The target was a SiaC family regulatory phosphoprotein domain-containing protein from Bacteroidota.

Target sequence: MEAYRFNKTKTTPHISFDPATGIFEIKGESRPENVRTFFEPILLWIEDFFNHVKTNGINNINPIILTIQLGYFNSSSAKFIFDYILKMKHIKELGLSVTIIWVHDEGDDDMKLAGMDLSEMIEINFEFQEVRGK

Starting binder sequence: SPAPKQALMFLLRLTRDLVRAARQGKITEAQGKAMLVEGFRRHLRENGLPERDYIEDGQNIGAITETLLKAAQ

The two are predicted to dock like this:
Amino acid sequence: MEAYRFNKTKTTPHISFDPATGIFEIKGESRPENVRTFFEPILLWIEDFFNHVKTNGINNINPIILTIQLGYFNSSSAKFIFDYILKMKHIKELGLSVTIIWVHDEGDDDMKLAGMDLSEMIEINFEFQEVRGK
Amino acid sequence: SPAPKQALMFLLRLTRDLVRAARQGKITEAQGKAMLVEGFRRHLRENGLPERDYIEDGQNIGAITETLLKAAQ
């Protein structure tokens, strides 16, 4: 299955989902001018990946490490981030190894709490990492 | 925090509290959605944030609350 890539902009994160390596990344900030236009292809892609895993089984599909490192996301993005992580939980339920790493800046208690709240509400464990703040 | 980040954090914390309450059987999923939308509207009003810029987000997050509760069953 081909990778999905989107270059970071001032208002949208870098996206890289690569099944050939199992390295999935969402990094930057998320405050898109048109939130549906930005996220709809991302959600369609992860739905296609779910169907790919379901159809082909897990034996030839790499373990997934999803890194989410958002310095900020707005409330309009929150729904789509929920939906993406929920789909990742459903992929894990098919038996594929999925690790979610939530990365936040040192001293950014708000972003740490956001990750903790998402993890609890979706009922999927995150690994938490701290990076030096700006 | 800037006001948009504060609105996000309020929305997420309120959603988490309502999901907990619904999972404990204290409210229904439909009650949780309604309470989220009204609670977010009140927060926006009390903090002088324009409702039209944020209200769709509260409704979308309310719908997620229902989805999460149904998927957990």

All structures and binding effects described here were predicted by computation, and none was measured.

L12F, in the binder's first helix, ranked far worse than the starting design, which remained the baseline. Leucine had rested against target F82 and A114, whereas phenylalanine left F82 and met F73, A78, A114, L118 and M121. Although this nonpolar patch suited either side chain chemically, the larger ring may have fitted awkwardly among its neighbors.

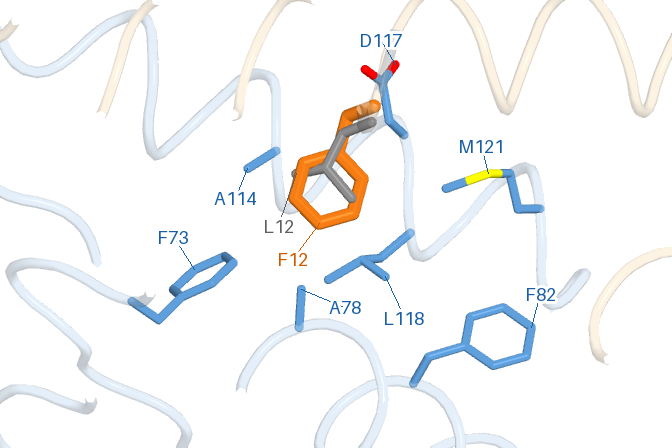
L12F is shown with the old side chain in gray, the new one in orange and target residues, including F73, F82 and A114, in blue. Dashes in these pictures mark polar contacts in a single prediction; some don't hold up in repeat predictions, and the text doesn't count them.

P4M/V19A, both in helix 1, was predicted to be very harmful. Methionine only grazed target Y72, as proline had, and alanine gave up valine's slight contact with target M121. The binder shifted, and its R23 lost hydrogen bonds to the target backbone at E120 and M121, a change that may have mattered more than either local one.

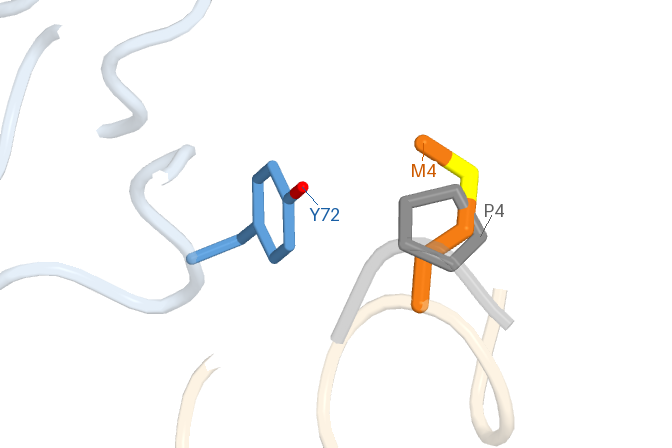
P4M is shown beside target Y72.

The helix 1 substitution R13I ranked worse. Arginine had formed a salt bridge with target D117, while isoleucine leaned on target L113. The new hydrophobic contact apparently did not repay the loss of the charge pair.

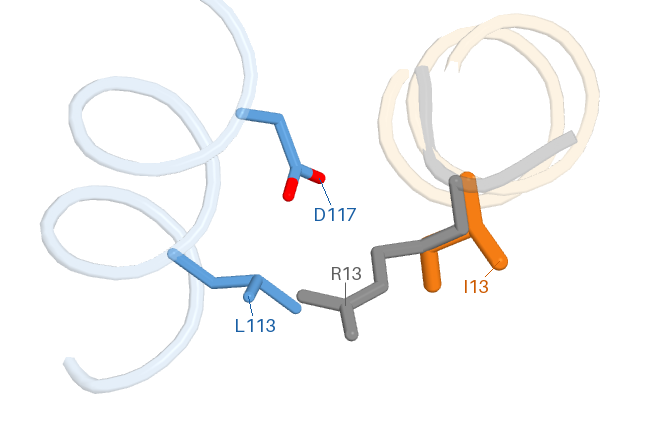
R13I is shown with target L113 and D117.

R23E/N60D, spanning helices 1 and 3, ranked far below the baseline. Binder R23 had paired with target E123 and hydrogen-bonded to the backbone of E120 and M121, while binder N60 lay against target K79. The variant could not be placed reliably on the target. Glutamate could not have donated those hydrogen bonds and probably repelled E123, though N60D may have contributed too.

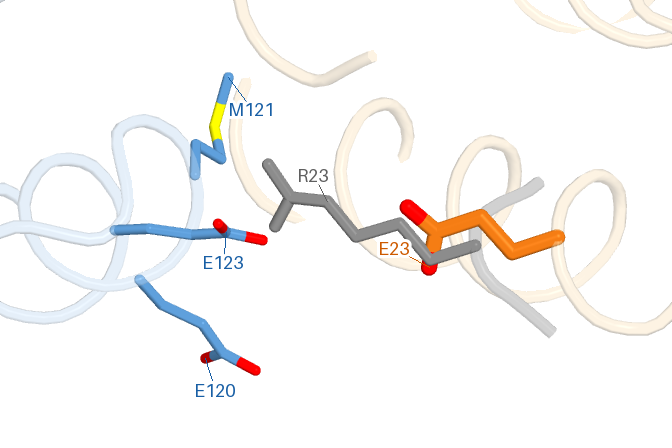
R23E is shown with target E120, M121 and E123.

Near the start of helix 1, K5H/L8F was predicted to be strongly harmful. Lysine had made a salt bridge with target D108 and touched Y72, D110 and M111, and leucine had met target F73. No dependable binding arrangement emerged for the variant. The shorter, mostly neutral histidine may have lost the charge pair, or phenylalanine may have crowded the surface.

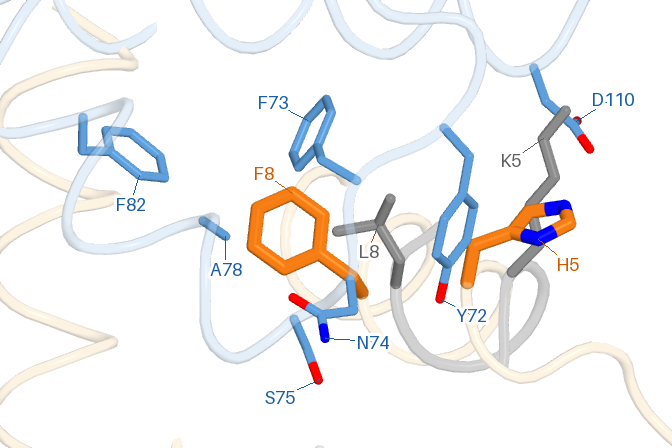
K5H/L8F is overlaid on the baseline pose near target Y72, F73 and D110.

Y54S/D57N, in helix 3, ranked about level with the baseline and was not kept. Serine lost tyrosine's faint contact with target S75. Asparagine stayed against target S75 and S76 without aspartate's hydrogen bonds, which suggested that those bonds were dispensable here.

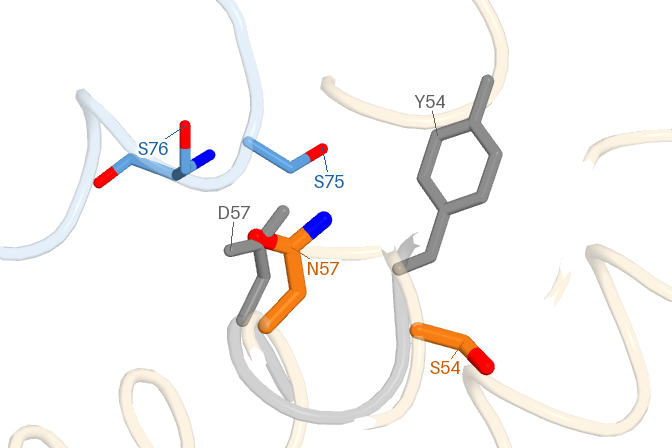
Y54S/D57N is shown with target S75 and S76.

The loop substitution P50R was predicted to be harmless but no help, so the baseline stood. Neither residue made lasting contact with the target. Elsewhere, binder I64 left target K79 and F82 while binder T67 and A71, respectively, reached them, part of an exchange of contacts that seemed to balance out.

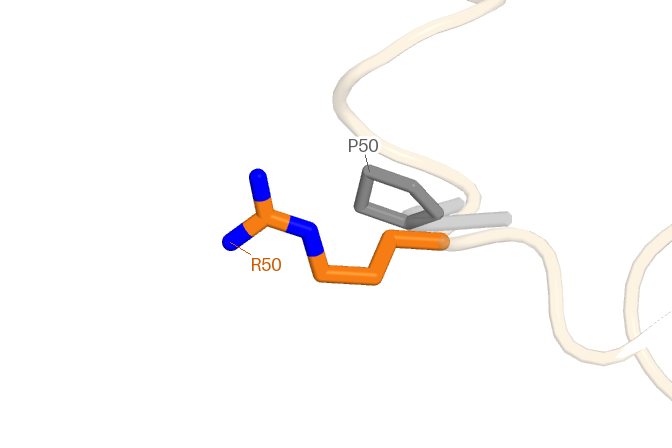
P50R is shown with no target residue near enough to draw.

L12F/T15A, about one turn apart on helix 1, ranked far better and became the baseline. Phenylalanine lay against target A114, D117, L118 and M121, where leucine had met F82 and A114. Alanine only brushed target M121, on which threonine had rested. The binder shifted, moving its L8 from target F73 to N74 and S75 and giving its R16 a salt bridge with target E120.

Because L12F alone had ranked far worse, T15A made the difference between those two variants. Trimming position 15 probably allowed the ring, or the whole helix, to settle differently. A substitution's value thus depended on its neighbors.

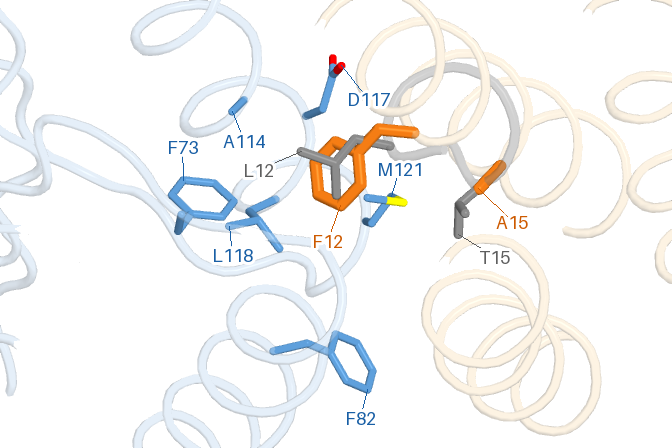
L12F/T15A is shown with target residues including A114, D117, L118 and M121.

F12R ranked far worse than this new baseline. The ring had covered target A114, L118 and M121 as well as D117, but with arginine the binder's position became uncertain. Burying a charge in this largely nonpolar patch was probably costly, even with an aspartate nearby.

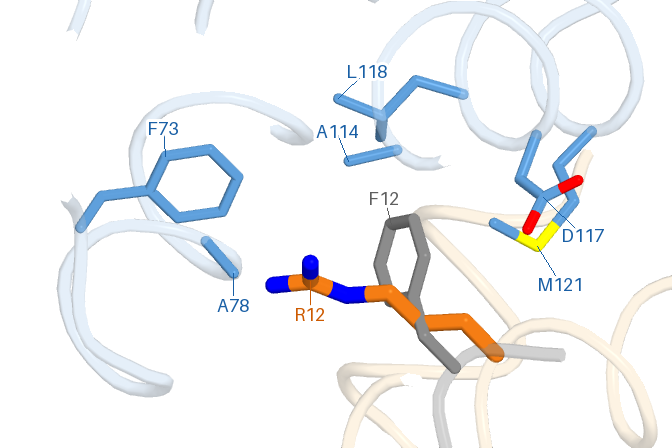
F12R is overlaid on the baseline pose near target A114, D117, L118 and M121.

M9Q, in helix 1, was predicted to be very harmful. Glutamine kept methionine's contact with target D110 and added a hydrogen bond to it. However, the binder shifted, its A63 left target K79, and its F12 reached target F73 and A78, as it had with L12F alone. The extra hydrogen bond may have come at the price of a poorer overall fit.

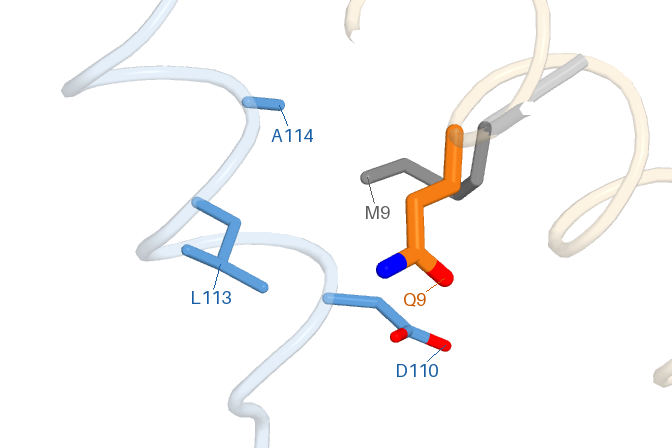
M9Q is shown with target D110, L113 and A114.

The helix 1 pair M9R/R16E ranked far worse. Methionine had touched target D110, and binder R16 had bridged to both D117 and E120 on the target. The variant had no reliable pose. Placing glutamate between two acidic residues likely turned attraction into repulsion, although the effect of M9R could not be separated out.

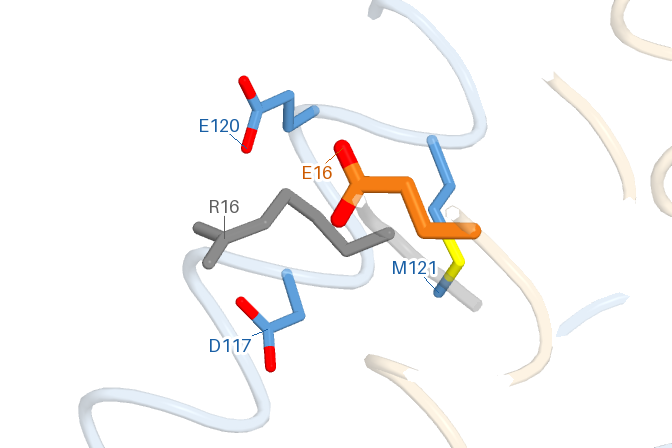
R16E is shown with target D117, E120 and M121.

I55A, in helix 3, was predicted to be helpful and joined L12F/T15A in the baseline. Neither isoleucine nor alanine consistently touched the target, so the contacts did not explain the gain.

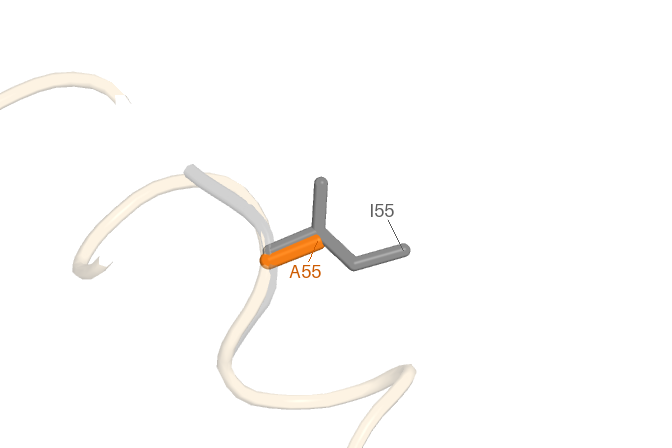
I55A is shown with no target residue close enough to include.

A15E/L68I, in helices 1 and 3, ranked far worse. Alanine had sat at the edge of target M121, and leucine against target F82 and M121. The variant's placement was uncertain. A charge beside this hydrophobic surface could have been responsible, as could the different branching of isoleucine.

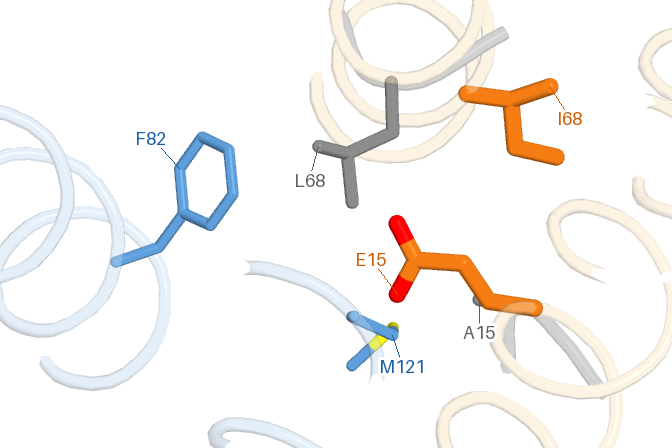
A15E/L68I is overlaid on the baseline pose beside target F82 and M121.

F12L/A63E, also in helices 1 and 3, was predicted to be harmful. Leucine met target F73 and A114, giving up the ring's contacts with D117, L118 and M121. Glutamate lost alanine's contact with target K79 and formed no lasting salt bridge to it, despite their opposite charges. Binder K5 also lost a salt bridge to target D110, and binder N60 a hydrogen bond to target S75. Neither substitution could be blamed alone.

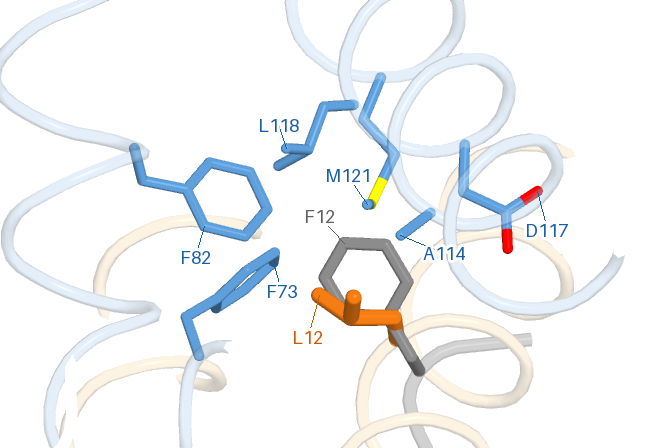
F12L is shown with target residues including F73, A114, L118 and M121.

P4R/F12L, both in helix 1, ranked better and was carried forward. Position 4 had no persistent target contact before or after, and leucine only skimmed the four target residues that phenylalanine had covered. Binder L8 gained target F73 and binder M9 gained target A114, while other contacts lapsed, including binder D57's hydrogen bond to target S75.

These changes did not clearly explain the improvement. Arginine may have added long-range attraction to the acidic site, but it was never tested alone. In this setting, the ring at position 12 was not required.

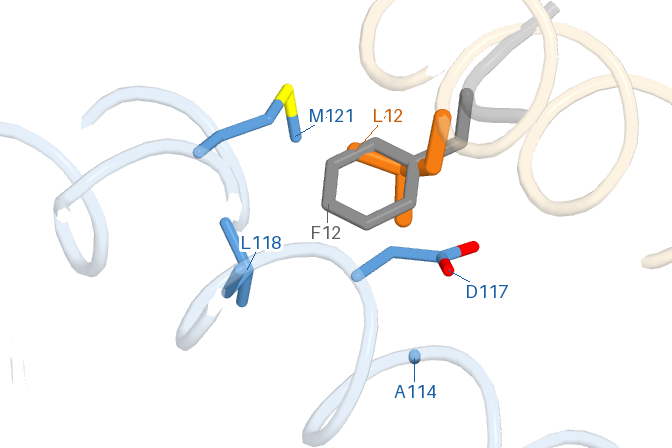
F12L is shown with target A114, D117, L118 and M121.

Against that baseline, L12P/D57A ranked far worse. Proline lost leucine's light contacts, and alanine in helix 3 kept only a trace of aspartate's contact with target S75. Binder K5 no longer lay against target D110, and binder L8 left target F73 and N74. Proline, which lacks a backbone amide hydrogen, plausibly distorted helix 1, though D57A may have added to the damage.

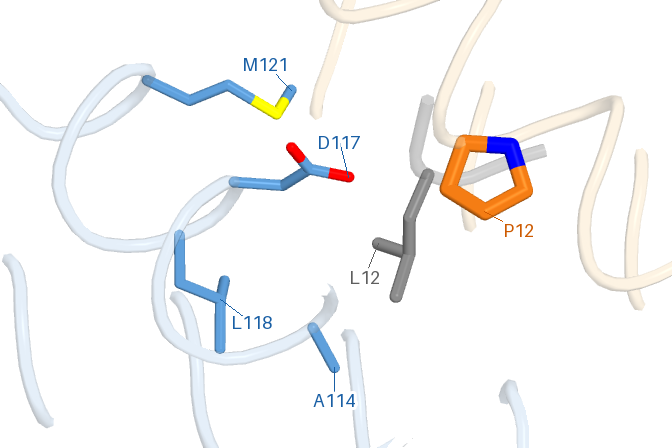
L12P is shown with target A114, D117, L118 and M121.

R20H/I61V, in helices 1 and 3, left the ranking essentially unchanged and was not adopted. Histidine lost arginine's salt bridge to target E120, and valine lost isoleucine's marginal contacts with target S75 and A78. That salt bridge appeared expendable, perhaps because binder R16 also paired with E120.

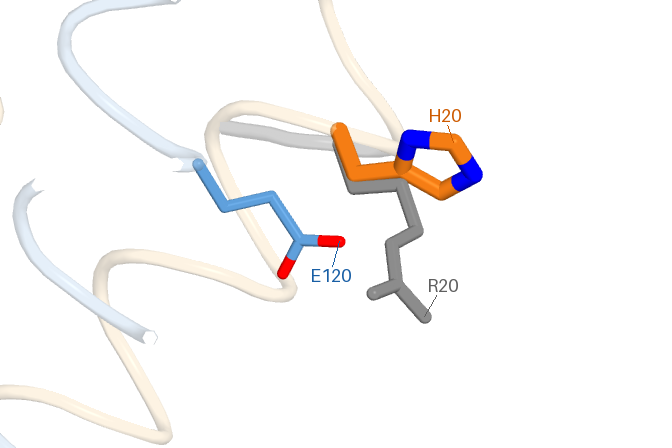
R20H is shown beside target E120.

L8P/R13E, in helix 1, was predicted to be severely harmful. Leucine had rested on target F73, N74 and S75, and arginine had paired with target D117. No trustworthy complex was obtained. Proline could have disturbed the helix and removed packing, while glutamate would have faced a like charge.

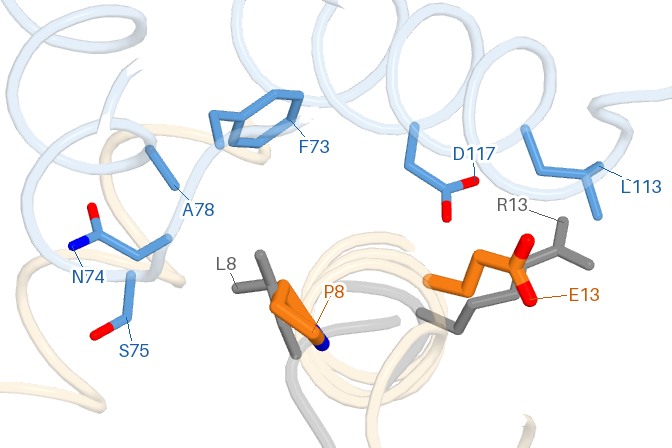
L8P/R13E is overlaid on the baseline pose near target F73, N74, S75 and D117.

A15M/R23K, also in helix 1, ranked worse. Methionine made fuller contact with target M121 than alanine had. Lysine preserved the salt bridge to target E123 and the hydrogen bond to the M121 backbone, but not the one to the E120 backbone. Binder R16 also lost its salt bridge to target E120. Either renewed bulk at position 15 or the loss of arginine's broader hydrogen bonding could have accounted for the result.

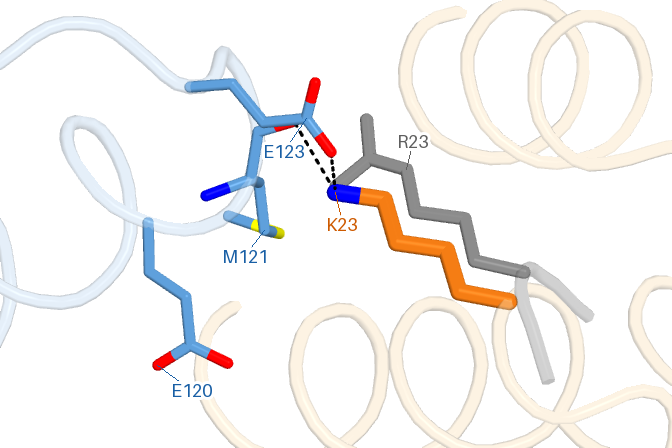
R23K is shown with target E120, M121 and E123.

The best design overall carried P4R/T15A/I55A, with position 12 returned to its original leucine. It ranked far better than the start, and its interface was predicted with confidence.

Final binder sequence: SPARKQALMFLLRLARDLVRAARQGKITEAQGKAMLVEGFRRHLRENGLPERDYAEDGQNIGAITETLLKAAQ

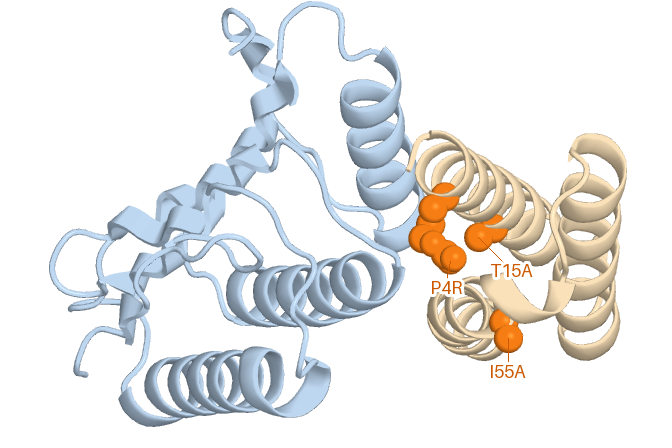
The final complex is shown with the target in pale blue, the binder in pale orange and the P4R/T15A/I55A side chains as orange spheres.

The predictions favored a first helix that presented positive charges to the target's acidic residues: binder K5 to target D108, R13 to D117, R16 to D117 and E120, and R23 to E123 and the nearby backbone. Among these, only R13 was tested alone, while the additional charge pair from binder R20 appeared optional.

They also favored nonpolar side chains of moderate size between those charges. Binder L8 met target F73 through S75, and binder M9 met target D110 and A114. A small alanine was preferred at binder position 15, and with it position 12 could hold leucine or phenylalanine, depending on the other substitutions. On helix 3, binder A63, I64, T67 and L68 covered target K79, F82 and M121, while the polar D57 and N60 met the target around S75. Binder R4 and A55 belonged to the best design without an evident contact role.

The changes to avoid, judging often from paired substitutions, were acidic residues at binder positions 13, 16 and 23, charges at 12 or 15, glutamine at 9, proline at 8 or 12, and phenylalanine at 12 while threonine remained at 15.